Side-chain swaps in a minibinder for a bacterial heme-binding protein

The target is a heme-binding protein from Alphaproteobacteria, possibly a single domain of it. Its sequence is: MIVTKHVLSAQAALSLVQHAFAHAQAQGWPVAIAVTDPDGEMLAALRMDGVGPHIIGFASDKAYTAALMRVTTKAYFEEVSQRDDSRIVLANRQRFIVWGGGLPVVHDGRVVGGIGVSGATAGEDIECAQAALTAEGLDWAVPAQAG

The starting design is a helical minibinder of 74 residues: HRLTLLERRRQVQYAALLERFGRDAAADPSPRAVSMFHQVLAHAWVAFGPDGPAVRRAREARPDLFESFLAKLQ

Co-folded model of the target and the binder:
Amino acid sequence: MIVTKHVLSAQAALSLVQHAFAHAQAQGWPVAIAVTDPDGEMLAALRMDGVGPHIIGFASDKAYTAALMRVTTKAYFEEVSQRDDSRIVLANRQRFIVWGGGLPVVHDGRVVGGIGVSGATAGEDIECAQAALTAEGLDWAVPAQAG
Amino acid sequence: HRLTLLERRRQVQYAALLERFGRDAAADPSPRAVSMFHQVLAHAWVAFGPDGPAVRRAREARPDLFESFLAKLQ
């Protein structure tokens, strides 16, 4: 028996990076952008000129976290900042990161990838990711399991 | 509780990043430089707790940025 898995295509991932880049460039925001599949594996990335090498790593980790945890990294920070058991997990996991700028990529109620933006303020990073998803007709809201 | 070897290495790495980004924000106090310091501090805070070595060093080195971070937790 085999199962069907819904994943961003390479073309869609590249288009998301291009749209986030165009938005950041129009605003004058120096960012790095990463797009992953639902398992957090890299599909596409871009580091704008002059953006430091740590920043694309942060973007990649935001995309990874959003895809795997099925939640925005802003909401994840809000959720885990109050709990000691989450702290133990995060202290021992290398890729999980908190801070706004990571969003799940949602199509027809399914997480099909993750997008992460870093380098500007958290609000600006989120705006770039949202602009990209909107341009591709994708969402970041993850439906409740009940339906 | 005793820290794992991985956790100890990450504490040192995060302390170094906080020191670097704290200096960057002092040299150029732009909203983006401050946001970068806050981003790293947020992860260190959640992963290691408010009394972890990396967080305590950040509080001692940049009490101004630490206080503005606390405001964001509210």

The site on the target combines hydrophobic side chains (I55, F58, F77, L90, V98 and W99) with polar and charged ones (K62, N92, S118, E124 and D125). The binder meets it mainly through helix 2, with further contacts from helices 1 and 4.

Every structure and binding effect described here is computed, not measured. Each candidate makes one or more swaps in the baseline, the best design so far, and is compared with it.

1. With R10D + K72M + L73M, the binder's predicted affinity falls sharply. In the baseline, R10 on helix 1 hydrogen-bonds to the target backbone at A91 and R93, while on helix 4, K72 grazes target W99 and L73 rests against target F77. The candidate cannot be placed reliably on the target. Aspartate cannot donate arginine's hydrogen bonds, a plausible cause, though any of the swaps may contribute.

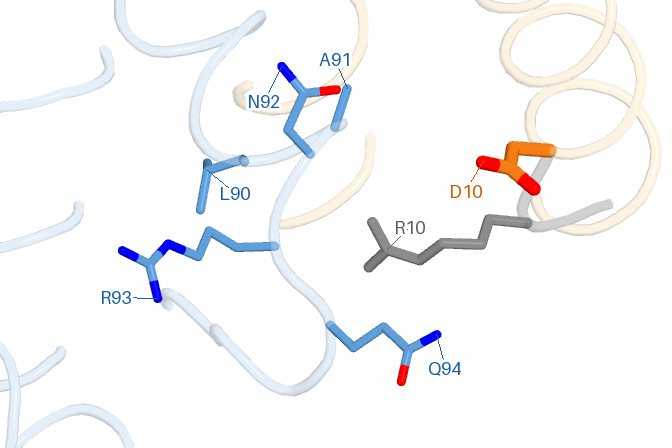
R10D beside target residues L90 to Q94, with the old side chain in gray, the new one in orange and the target's residues in blue. Dashes in these pictures mark polar contacts in a single prediction; the text counts only contacts that most of the models share.

2. In the L6R variant, predicted recognition of the target is essentially intact. Leucine on helix 1 lies against target N92, whereas arginine only brushes target N92 and Q94. The leucine contact seems dispensable, but with no clear gain the baseline stays.

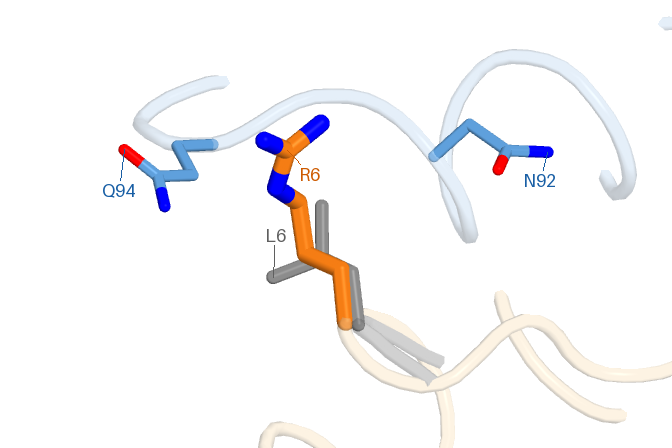
L6R beside target N92 and Q94.

3. When R10Y + L17A is present, the binder's hold is expected to loosen greatly. These helix 1 swaps remove the arginine that bonds to the target backbone and trim the leucine that meets target H54. No dependable pose emerges. Both candidates lacking R10 fare badly, which hints at its importance without isolating it.

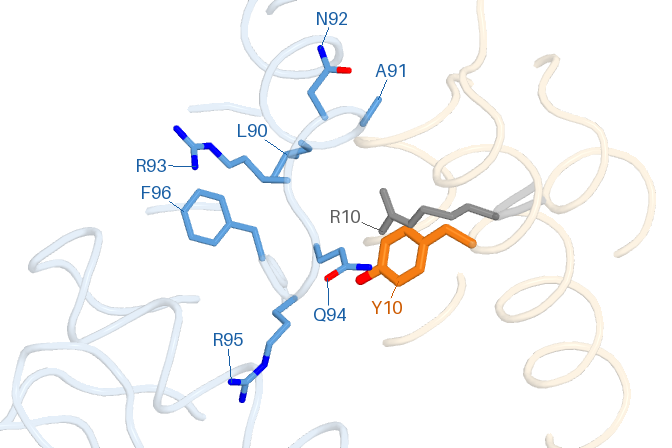
R10Y beside target residues L90 to F96.

4. For the binder carrying T4K, the modelled association is disfavored relative to the baseline. Neither side chain at this loop position keeps a steady contact with the target, but nearby binder L6 loses its contact with target N92. The harm may therefore be indirect.

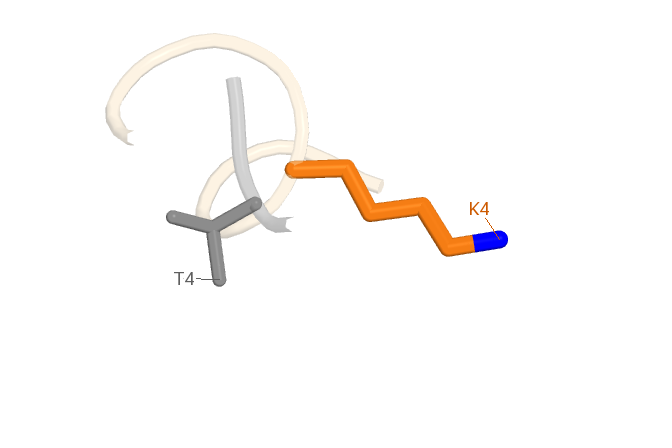
T4K, with the old binder laid onto the new pose and no target residue near enough to draw.

5. Predicted binding after L6R + W45Y remains comparable. Binder R6 again only skims target N92. On helix 2, W45 has no lasting partner, and tyrosine just reaches target R87. Both positions appear tolerant, and the baseline is unchanged.

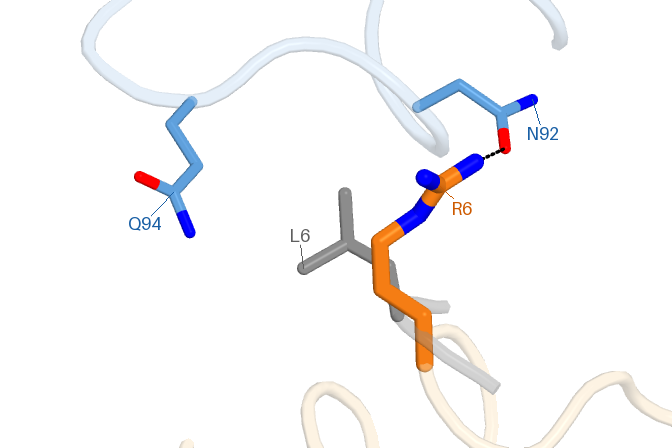
L6R with target N92 and Q94 alongside.

6. With L17P + F69V, computed affinity falls. Binder L17 normally leans on target H54, and binder F69 on target F77, but the candidate's placement is uncertain. Proline may distort helix 1, and valine on helix 4 may be too short to stand in for an aromatic ring.

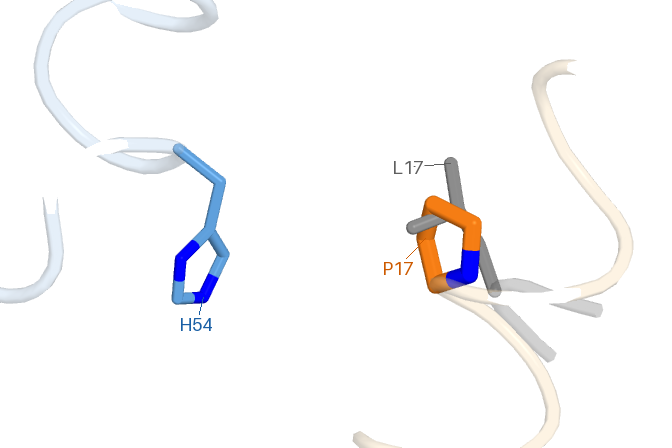
L17P beside target H54.

7. In the M36E variant, predicted recognition is far poorer. Methionine on helix 2 nestles against target I55, F58 and G119, and with glutamate there is no trustworthy pose. This swap comes alone, so the loss belongs to position 36. The likely reason is the cost of pulling a charge out of water and into a hydrophobic patch.

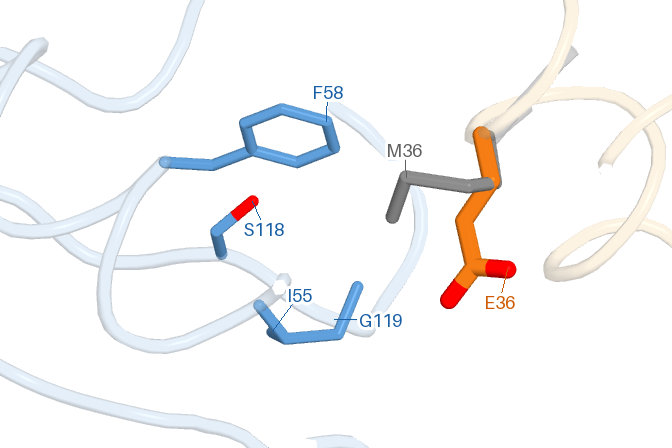
M36E among target I55, F58, S118 and G119.

8. With S35Y + H38V in place, the binder's hold is expected to loosen. On the baseline's helix 2, S35 touches target T121 and hydrogen-bonds to the backbone of target A122, while H38 lies against target W99. The new contacts cannot be read with confidence. Tyrosine may crowd a spot suited to serine, and valine may cover the tryptophan less well.

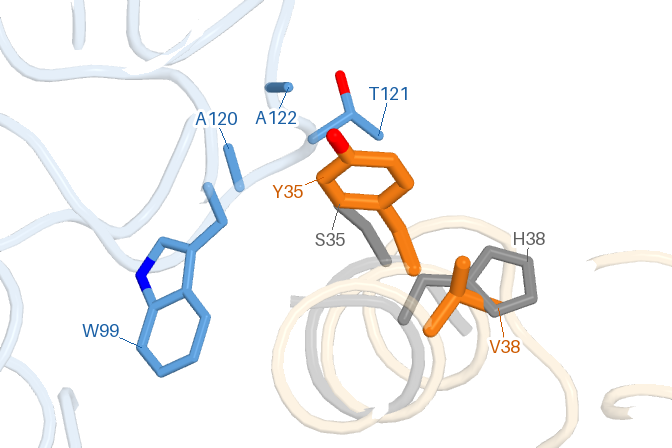
S35Y + H38V near target W99, A120, T121 and A122.

9. For the binder carrying E7Y + R32L + H43W, the modelled association is strongly disfavored. In the baseline, E7 and H43 make only glancing contacts, but R32 lies along target W29, P30 and A120 and forms a salt bridge with target E124. The candidate has no convincing pose. Losing that charge pair could be responsible, as could adding two bulky aromatic side chains.

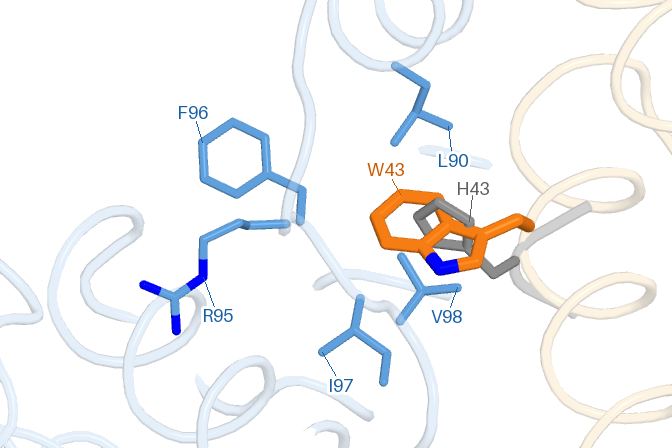
H43W near target L90 and R95 to V98.

10. Predicted binding after Q39E + W45Y improves. On helix 2, Q39 hydrogen-bonds to target K62 and S118. Glutamate keeps its contact with target W99 but bonds instead to the backbone of target A122, despite the like charge of target D125 nearby. Binder V40 and H43 gain contact with that tryptophan as binder H38 and A42 lose it. Since Y45 has no steady partner and seemed neutral in candidate 5, Q39E is the likelier contributor, though it is not tested alone. Both swaps enter the baseline.

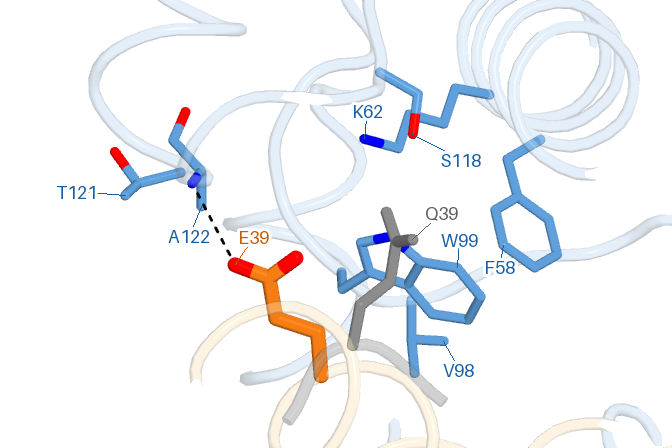
Q39E among target residues including K62, W99, S118 and A122.

11. With L6R + Q13E + H43N, predicted affinity rises. Binder R6 settles against target N92, while E13, like the glutamine before it, has no regular partner. On helix 2, N43 gives up histidine's contacts with target L90 and W99 but keeps those with I97 and V98, including a hydrogen bond to the V98 backbone. Meanwhile, binder E39 trades its bond to target A122 for a salt bridge with target K62, and binder H38 regains target W99. The smaller asparagine may let the helix seat better, but the credit cannot be divided. All three swaps carry forward.

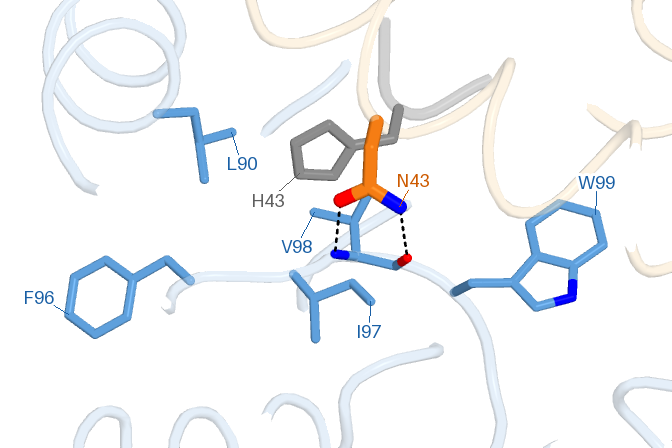
H43N near target L90 and F96 to W99.

12. In the R9E + N43Y variant, computed recognition is poorer. Binder position 9 has no steady target contact either way. Y43 presses against target F96 and I97 but lacks the hydrogen bond to target V98, and binder A47 loses touch with target A91. The larger ring plausibly fits less well against this strand.

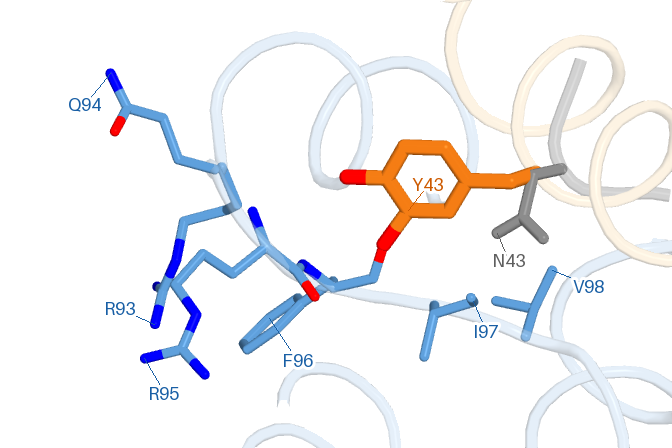
N43Y beside target residues R93 to V98.

13. When P31T + R32V is present, the binder's hold is expected to loosen markedly. At the start of helix 2, P31 grazes target T121, while R32 contacts target A120 and pairs with target E124. The candidate cannot be positioned with confidence. As in candidate 9, a hydrophobic replacement cannot make the salt bridge, although losing proline may also matter.

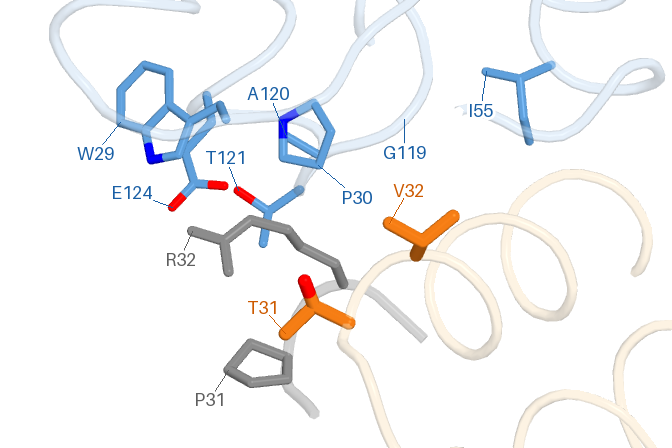
P31T + R32V near target residues including W29, P30, A120, T121 and E124.

14. For the binder carrying P31N + E39R + A42L, the predicted association is heavily disfavored. In the baseline, E39 pairs with target K62, and A42 fits against target F77 and W99. With no reliable new pose, explanations are tentative: arginine may repel the lysine, leucine may crowd the aromatic rings, and helix 2 again loses its proline.

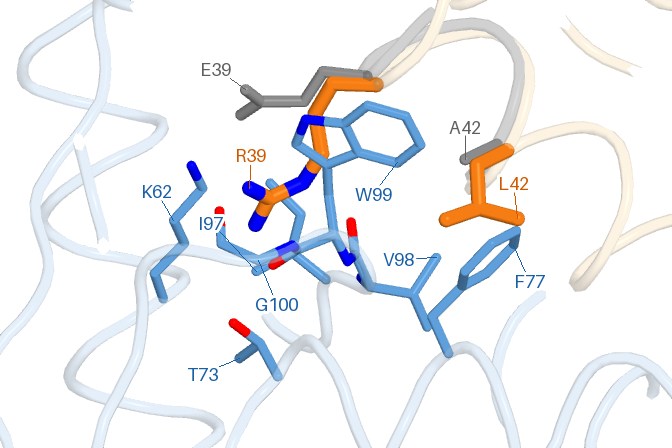
E39R + A42L, laid onto the baseline's pose, near target residues including K62, F77 and W99.

15. Predicted binding after V34A improves. Neither residue at this helix 2 position keeps in touch with the target, so the contacts do not explain the gain. Alanine favors helices more than valine does and may steady this one. The swap joins the baseline.

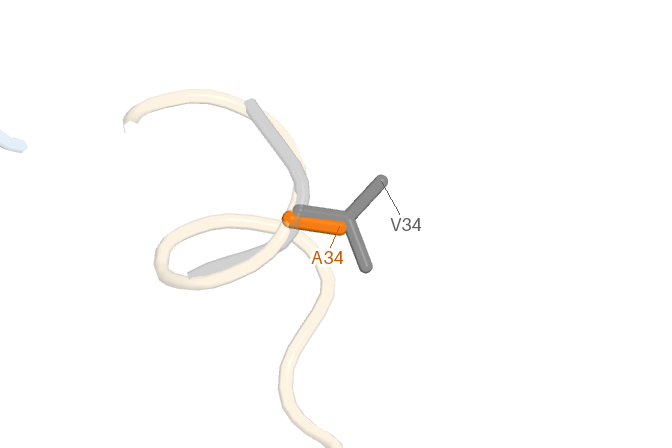
V34A, with no target residue near enough to draw.

16. With E39N + F48M, computed affinity falls steeply. Binder N39 still touches target W99, but the salt bridge to target K62 and the hydrogen bond to target S118 are gone. At the end of helix 2, M48 fails to keep phenylalanine's contact with target A91. Either loss could matter, and new hydrogen bonds from binder S35 and N43 apparently do not compensate.

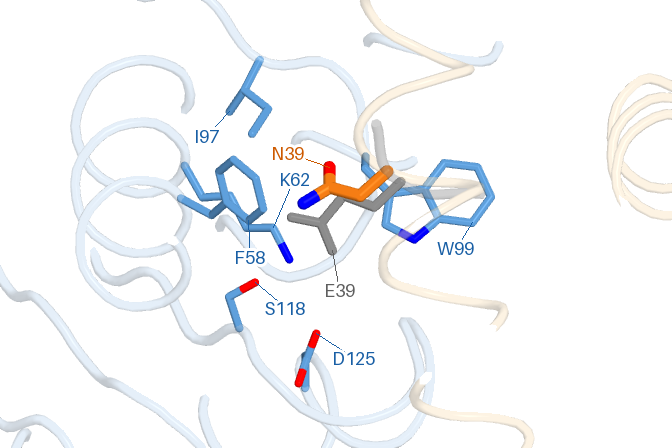
E39N among target F58, K62, I97, W99, S118 and D125.

17. In the M36Y + G49W + F69I variant, predicted recognition is much poorer. In the baseline, M36 sits against target I55 and F58, loop residue G49 skims target R87, and F69 meets target F77 and W99. No credible pose results. Tyrosine may be too bulky for methionine's place, tryptophan may strain the loop, and isoleucine gives up an aromatic contact.

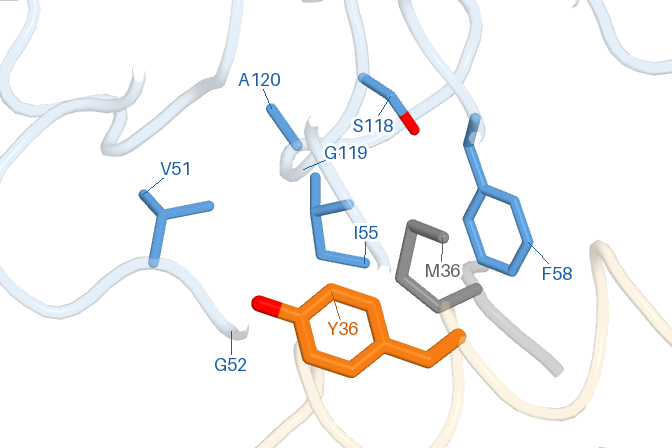
M36Y among target residues including I55, F58, S118 and G119.

The best design overall is candidate 15, which carries L6R + Q13E + V34A + Q39E + H43N + W45Y. It is predicted to bind far better than the start, with a confidently modelled interface.

Its sequence is: HRLTLRERRRQVEYAALLERFGRDAAADPSPRAASMFHEVLANAYVAFGPDGPAVRRAREARPDLFESFLAKLQ

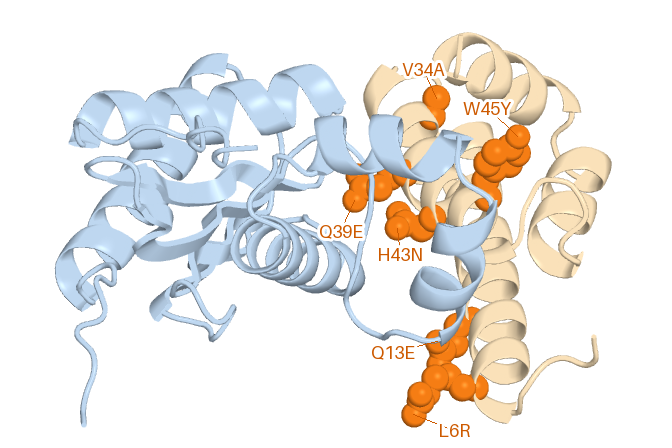
The whole final complex, with the target in pale blue, the binder in pale orange and the side chains that differ from the start as orange spheres.

The predictions favor a binder whose helix 2 carries the interface, matching both the hydrophobic and the charged parts of the site. That means a flexible, nonpolar methionine at 36 for target I55 and F58, arginine at 32 for target E124, and glutamate at 39 for target K62 and S118. Compact side chains appear to suit 35 and 42, and asparagine at 43 can bond to the backbone of target V98. Binder V46, A47 and F48 cover the hydrophobic surface from target F77 to A91, though the first two are never varied.

On the flanks, the favored design keeps R10 for the target backbone, L17 for target H54, and H38, F69 and L73 around target W99 and F77. Binder positions 6 and 45 look more forgiving, and alanine is preferred to valine at 34.

The clearest things to avoid are a negative charge at binder position 36 and, less severely, lysine at 4, since each is tested alone. Combined swaps also suggest avoiding the loss of R10 or R32, arginine or asparagine at 39, large aromatic rings at 35, 36 or 43, smaller side chains at 69, and proline within helix 1.